# Fitting a minibinder to a bacterial sigma factor

A lone tryptophan near the target's C-terminus stands out at this binding site, among hydrophobic helical surfaces edged with charged residues. The target is a bacterial RNA polymerase sigma factor, a protein that directs the polymerase to promoters. The binder is a helical minibinder of 73 residues.

Target sequence: MDDERRLFSELVENYQKKVFQVAFGMLGNKDEALDITQDVFVKAFRSYKKFRFNASPETWLIRITINRVRDYLRKEKLRRLLFLRPGNTSDNQINKMADNNESPQEILKEKQLQAHVRAFQDGLKGREREVFSLRFGNDYTIKEISELTGISQSSVKTYLYRALDKAQNYLADWKTQ

Starting binder: SDEEQEAEFRRLVPSSGRFGRRLLRLFRRARRRARRDPDARRLLRYLADRGVSPAKFAAFPALVRYRVLAASQ

Modelled complex:
Amino acid sequence: MDDERRLFSELVENYQKKVFQVAFGMLGNKDEALDITQDVFVKAFRSYKKFRFNASPETWLIRITINRVRDYLRKEKLRRLLFLRPGNTSDNQINKMADNNESPQEILKEKQLQAHVRAFQDGLKGREREVFSLRFGNDYTIKEISELTGISQSSVKTYLYRALDKAQNYLADWKTQ
Amino acid sequence: SDEEQEAEFRRLVPSSGRFGRRLLRLFRRARRRARRDPDARRLLRYLADRGVSPAKFAAFPALVRYRVLAASQ
Repeated sequence: MDDERRLFSELVENYQKKVFQVAFGMLGNKDEALDITQDVFVKAFRSYKKFRFNASPETWLIRITINRVRDYLRKEKLRRLLFLRPGNTSDNQINKMADNNESPQEILKEKQLQAHVRAFQDGLKGREREVFSLRFGNDYTIKEISELTGISQSSVKTYLYRALDKAQNYLADWKTQ
Repeated sequence: SDEEQEAEFRRLVPSSGRFGRRLLRLFRRARRRARRDPDARRLLRYLADRGVSPAKFAAFPALVRYRVLAASQ
């Protein structure tokens, strides 16, 4: 029967965007997030039978996503150390479906605010970046982040407050005009 | 007050175009969450005690969320 394949196809349809959003929140790079998303569903297909008995589909898939991103970042750090090459491939163009009726002033303001967010997130590392992106990029609660990451709730709070301490410097520079 | 926070947010981010309207929507959602979630309120209080206005705090998470949504189209 094809029931297993059909159920898995529905899983992909329902969660593909969420998996991408989590991966992008952690990585900040669209092409890397797309690659991670594909890897997540390949891994999910291999272990699909085990899933149906225990966890929600979202929790299960997002745990895979976090683990794949952690592995990717570990390997990428090693690659950069071995090659000592800063910024050889840059996919940092913001290539959004821009609303063409927006003024040049509004487009510039959006770019300025996005640059602030990006600079701040680039300054976060390890578990701080992971926790910050899940809380604010993907709107998970502290309890949900603890379940997804395996980090205790008290440690999730600690990482989150450390990230916020770093954020206040960027927020102090934000003018109200 | 809520009116003061929204006025400050509008000075931080003009709301004349699609970017501004989506960001305002995310800002309002973050504010509603802080009313219902004690952990969200504690985060707000933590930054307020350090001189970060509630509007800046709510606007910053809204920008972070906006960036994720925009990338996923």

All structures and outcomes here are computed: a prediction, not an assay, decides each verdict. At each step, a script mutates the running best, initially the starting binder, and the variant is compared with it.

## Beside the target's Glu106, Glu110 and Leu113

Binder Gly17, in the loop before helix 2, only grazes target Glu106. Is Gly17Ala predicted to be harmful or helpful to the complex?

Harmful, so it is dropped. The alanine makes no steady target contact, and binder Arg29 loses its salt bridge to target Asp139. Glycine may allow a loop shape that is harder to adopt with a side chain.

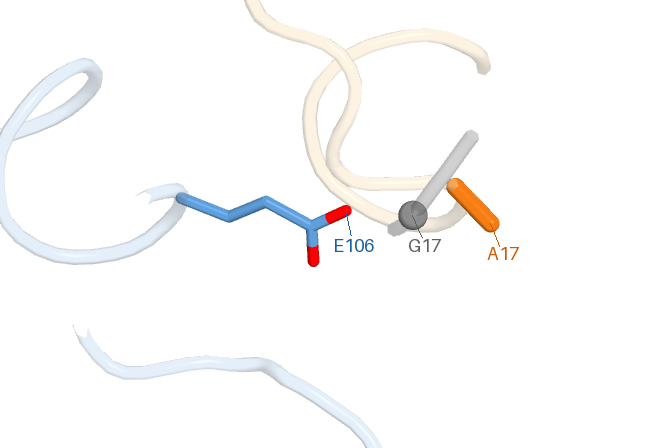
Gly17Ala near target Glu106, with the old side chain in gray, the new one in orange and target residues in blue. Here and below, any dashes link polar atoms that lie close in one sampled model; the text goes by what most predictions agree on, which may be fewer bonds.

Binder Tyr66, in helix 4, rests against target Glu110 and hydrogen-bonds to it. How does Tyr66Glu compare with the running best?

It probably underperforms and is set aside. The glutamate merely brushes target Met97 and Gln114. Replacing a hydrogen-bond donor with a negative charge is likely a poor match for the acidic Glu110.

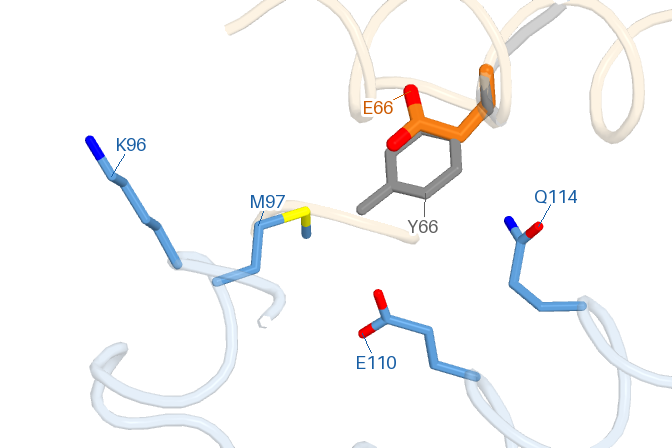
Tyr66Glu with target Lys96, Met97, Glu110 and Gln114.

Also in helix 4, binder Leu63 lies against target Leu113, Val117 and Trp174, while binder Val68 touches target Gln21 and Gly137. Do Leu63Ser and Val68Asn together improve the predicted fit?

No, predicted binding worsens greatly, and neither is kept. Of the leucine's partners, the serine retains only Leu113. The asparagine hydrogen-bonds to the backbone of Gly137 but leaves Gln21. Lost hydrophobic packing is a plausible cause, though this step cannot apportion the blame.

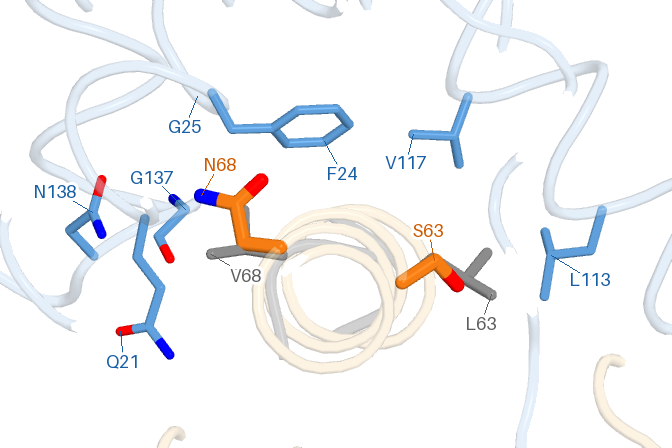
Leu63Ser and Val68Asn, with target residues including Gln21, Leu113, Val117 and Gly137.

Leu63Ala alone shortens the same leucine that spans target Leu113, Val117 and Trp174. True or false: it makes the binder weaker in the prediction?

True, far weaker, and the leucine stays. The variant cannot be placed on the target with confidence, so its contacts are unknown. Together with the serine result, this suggests that the position needs enough nonpolar bulk to fill the patch.

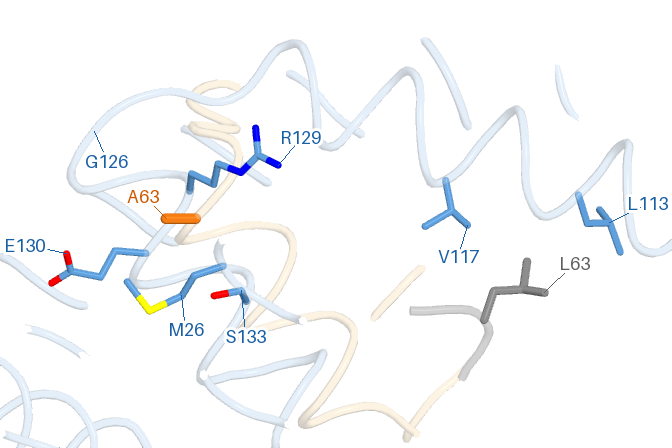
Leu63Ala laid onto the earlier design's pose, with target residues including Leu113 and Val117.

## Across the binder's helices and connecting loop

Binder Tyr46, in helix 3, leans on target Tyr161 and Asp165 and hydrogen-bonds to the latter. Does Tyr46Met reduce predicted affinity?

No, predicted affinity seems steady, and the running best stands. The methionine still touches Tyr161 but gives up Asp165. The hydrogen bond apparently adds little here.

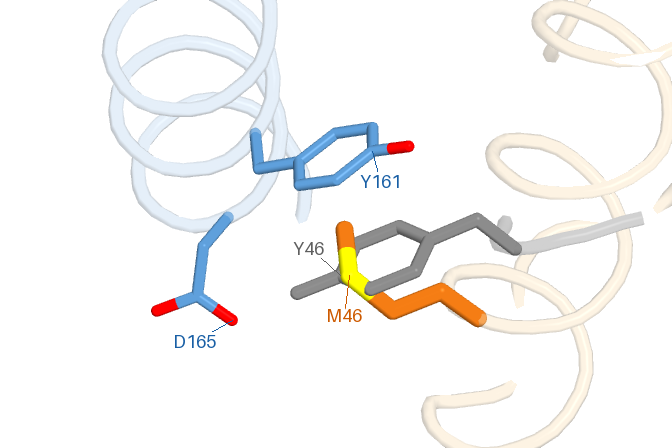
Tyr46Met with target Tyr161 and Asp165.

Binder Ala30, in helix 2, has no steady contact with the target. Does Ala30Ser leave predicted binding unchanged?

No, predicted binding goes up, and this variant becomes the running best. The serine makes no steady contact either. Elsewhere, binder Leu12 gains a backbone hydrogen bond to target Trp174 and binder Arg65 gains a salt bridge to target Asp139, while some packing is lost. The effect seems indirect, and the contacts do not clearly explain it.

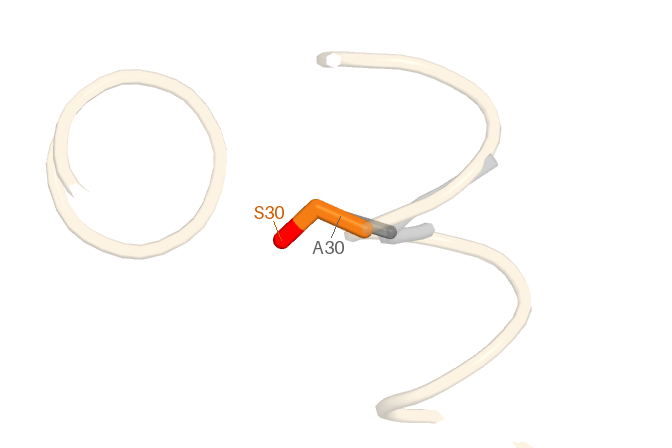
Ala30Ser, with no target residue close enough to be drawn.

In helix 4, binder Arg65 pairs with target Asp139 and hydrogen-bonds to the backbone of target Gly137. Binder Arg67 lies along target Phe24, Ile94, Gln114 and Arg118 and hydrogen-bonds to the backbone of target Gly28. Are Arg65His and Arg67Pro together predicted to be harmful or helpful?

Very harmful, and both are discarded. No reliable bound arrangement emerges. Proline lacks the backbone NH that a helix needs and may distort helix 4, while histidine has less reach and charge than arginine. Either mutation could be responsible.

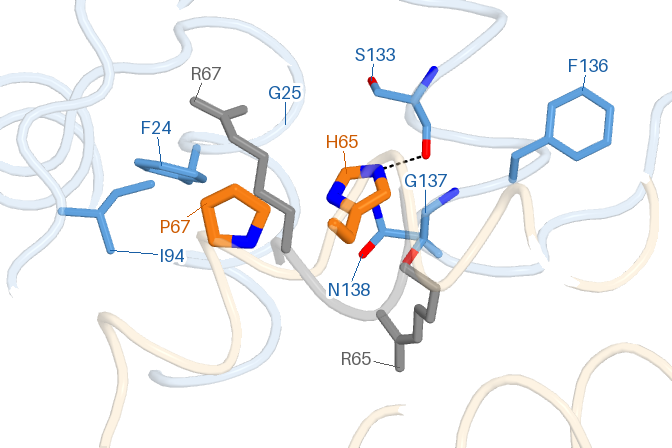
Arg65His and Arg67Pro, with target residues including Phe24, Ile94, Phe136 and Gly137.

Binder Gly17 now skims target Glu102 and Glu106, and binder Phe19, in helix 2, sits against target Glu110 and Leu113. How does the pair Gly17Arg and Phe19Asn compare with the running best?

It probably underperforms and is not retained. The arginine finds no steady partner despite the nearby acids, and the asparagine scarcely reaches Glu110. Binder Ser15, Ser16 and Arg18 also lose hydrogen bonds to target Glu106 or Glu102. A disturbed loop, the missing aromatic ring or both could account for this.

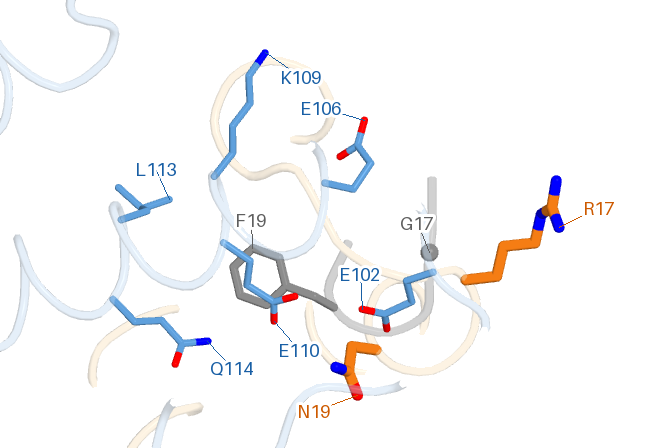
Gly17Arg and Phe19Asn, with target residues including Glu102, Glu106, Glu110 and Leu113.

## From the target's Ile142 to Trp174

Binder Asp39, in helix 3, touches target Ile142 and forms a salt bridge with target Lys157. Does Asp39Glu improve the predicted fit?

Yes, predicted binding improves, and the mutation joins Ala30Ser in the running best. The glutamate keeps Ile142 but loses the Lys157 bridge. Binder Leu43 gains packing with target Leu160, and binder Leu47 and Val52 with target Gln168, although some contacts lapse elsewhere. The longer, more helix-friendly side chain may let helix 3 settle better.

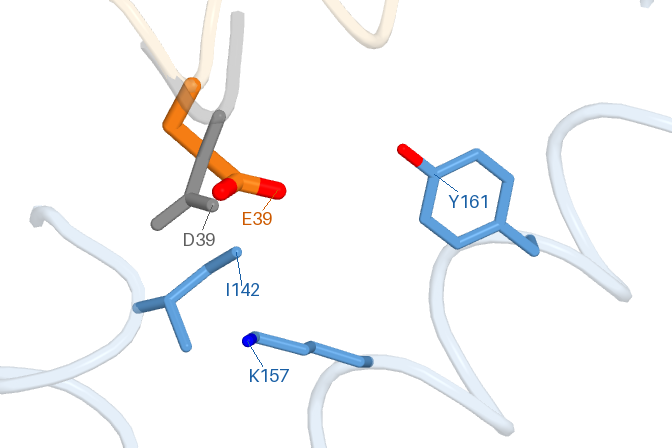
Asp39Glu with target Ile142, Lys157 and Tyr161.

One turn along, binder Leu43 nestles among target Phe136, Leu160, Tyr161 and Leu164. True or false: Leu43Glu weakens predicted binding?

False; predicted binding barely shifts, so the leucine stays. The glutamate still packs with Leu160 and Leu164, and it adds a salt bridge to target Arg135 and a backbone hydrogen bond to Tyr161. These polar contacts may offset the cost of a charge in hydrophobic surroundings.

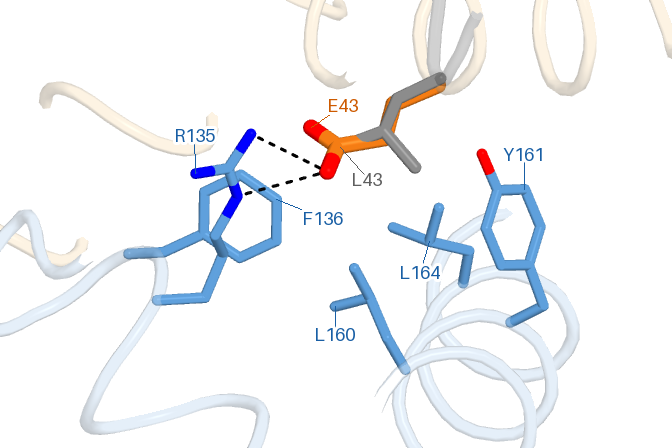
Leu43Glu with target Arg135, Phe136, Leu160, Tyr161 and Leu164.

Binder Ala59, in helix 4, touches target Trp174. Does Ala59Leu reduce predicted affinity?

Yes, predicted affinity seems to decrease, and the alanine remains. The leucine touches the same tryptophan and finds no new partner. The extra bulk may crowd the ring, though the contacts do not establish a cause.

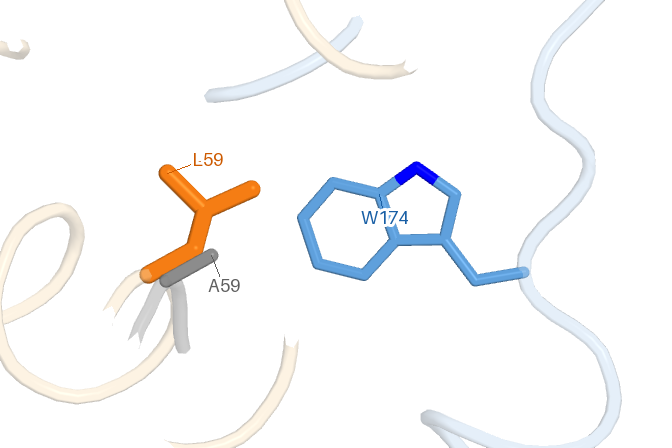
Ala59Leu beside target Trp174.

## Around the target's Arg135, Phe136 and Tyr161

Binder Arg33, in helix 2, forms a salt bridge with target Asp139 while lying near the like charge of target Arg135. Does Arg33Phe leave predicted binding unchanged?

No, predicted binding falls sharply, and the mutation is dropped. The phenylalanine rests on Arg135 but cannot pair with Asp139. The salt bridge appears to be worth more than the new packing and any relief from repulsion.

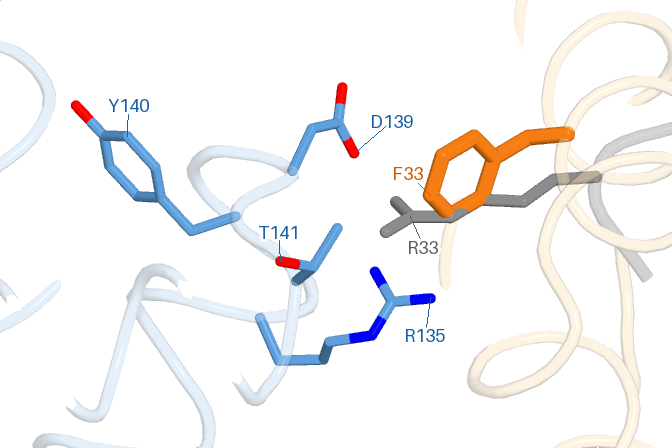
Arg33Phe with target Arg135, Asp139, Tyr140 and Thr141.

Binder Glu39 of helix 3 lies against target Ile142. Is Glu39Ala predicted to be harmful or helpful?

Strongly harmful, so the glutamate stays. The alanine has no steady target contact, and binder Arg11, Leu12 and Pro14 lose contacts farther away. Alanine also favors helices, so helix preference alone cannot explain the glutamate's advantage. Reaching Ile142, and perhaps carrying a negative charge near basic target residues, seems to matter.

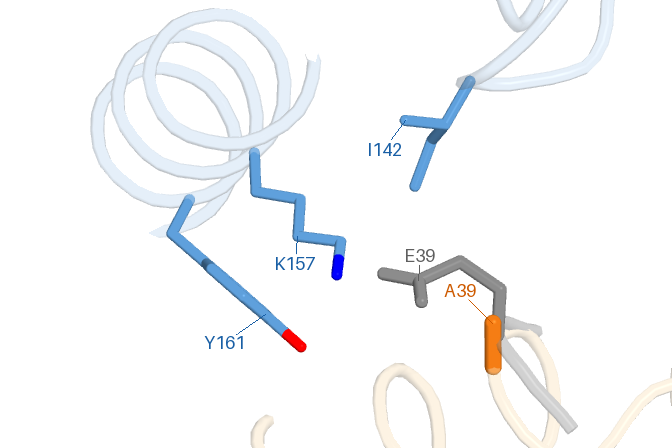
Glu39Ala with target Ile142, Lys157 and Tyr161.

Binder Tyr46 now contacts target Tyr161, Leu164 and Asp165, still hydrogen-bonding to Asp165. How does Tyr46Phe compare with the running best?

It probably matches it, and the tyrosine is left in place. The phenylalanine keeps the packing and loses only the hydrogen bond. As with methionine, the hydroxyl looks dispensable.

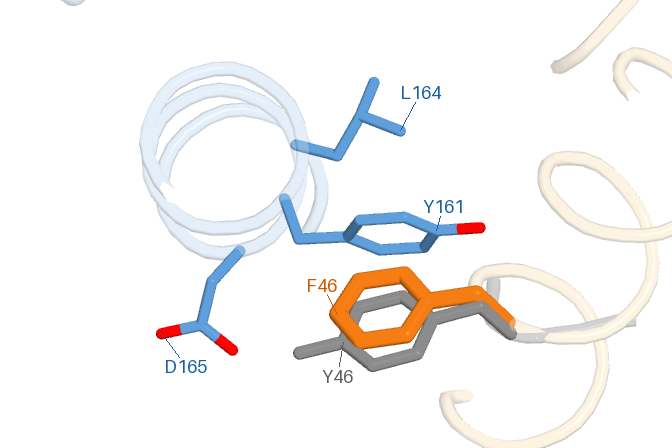
Tyr46Phe with target Tyr161, Leu164 and Asp165.

Binder Ala34, in helix 2, has no steady target contact, and binder Pro61, in helix 4, touches target Phe136. Do Ala34Val and Pro61Ala together improve the predicted fit?

Yes, predicted binding improves, and both are carried forward. The valine makes no steady target contact, while the alanine keeps Phe136. Binder Phe57 gains packing with Phe136 and binder Phe60 with target Ala167, and binder Leu12 regains its backbone hydrogen bond to target Trp174. Removing proline may regularize helix 4, but neither mutation is tested alone.

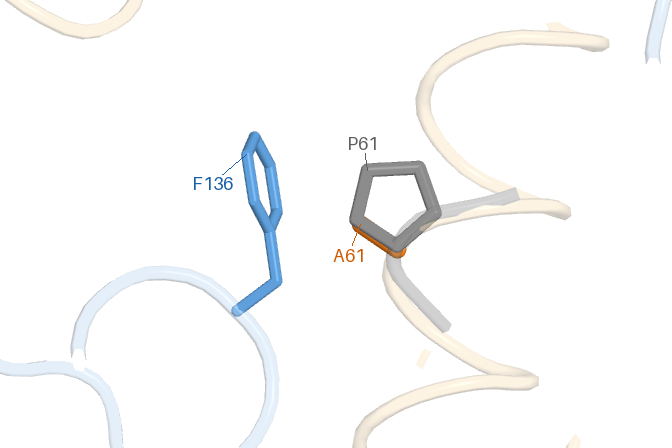
Pro61Ala, made together with Ala34Val, beside target Phe136.

## What this target wants from a binder

The overall best design carries Ala30Ser, Ala34Val, Asp39Glu and Pro61Ala. It is predicted to bind far better than the starting binder, with a confidently modelled interface.

Final binder: SDEEQEAEFRRLVPSSGRFGRRLLRLFRRSRRRVRRDPEARRLLRYLADRGVSPAKFAAFAALVRYRVLAASQ

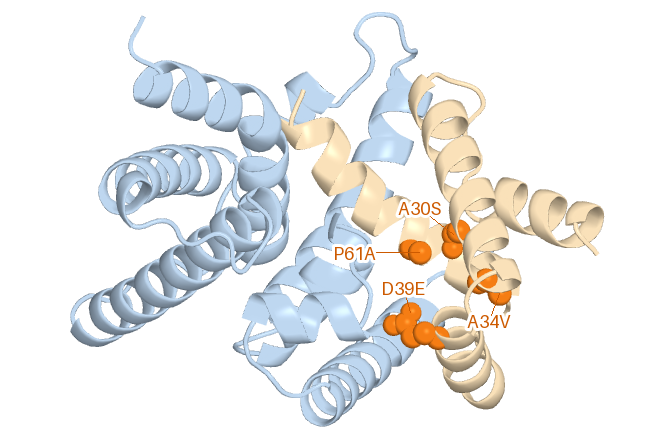
The whole final complex, with the target in pale blue, the binder in pale orange and the side chains that differ from the start as orange spheres.

The predictions favor a hydrophobic face on binder helix 4, with leucine at 63 against target Val117 and Trp174, and a small alanine at 59 beside that tryptophan. Binder Phe57, Phe60 and Val64 extend this face toward target Phe120, Phe132 and Phe136, although they are never mutated.

Around that core, the predictions favor arginine at binder position 33 for target Asp139, and tyrosine at 66 for target Glu110. At 39 they favor glutamate, which touches target Ile142 and, in the final model, pairs with target Arg135. Binder position 46 accepts tyrosine, phenylalanine or methionine, and 43 accepts leucine or glutamate.

The predictions argue against shrinking binder positions 39 or 63, enlarging 59, replacing Gly17, removing the charge at 33 or putting an acid at 66. Binder Phe19, Arg65, Arg67 and Val68 are worth keeping on weaker evidence, since each is changed only as part of a pair.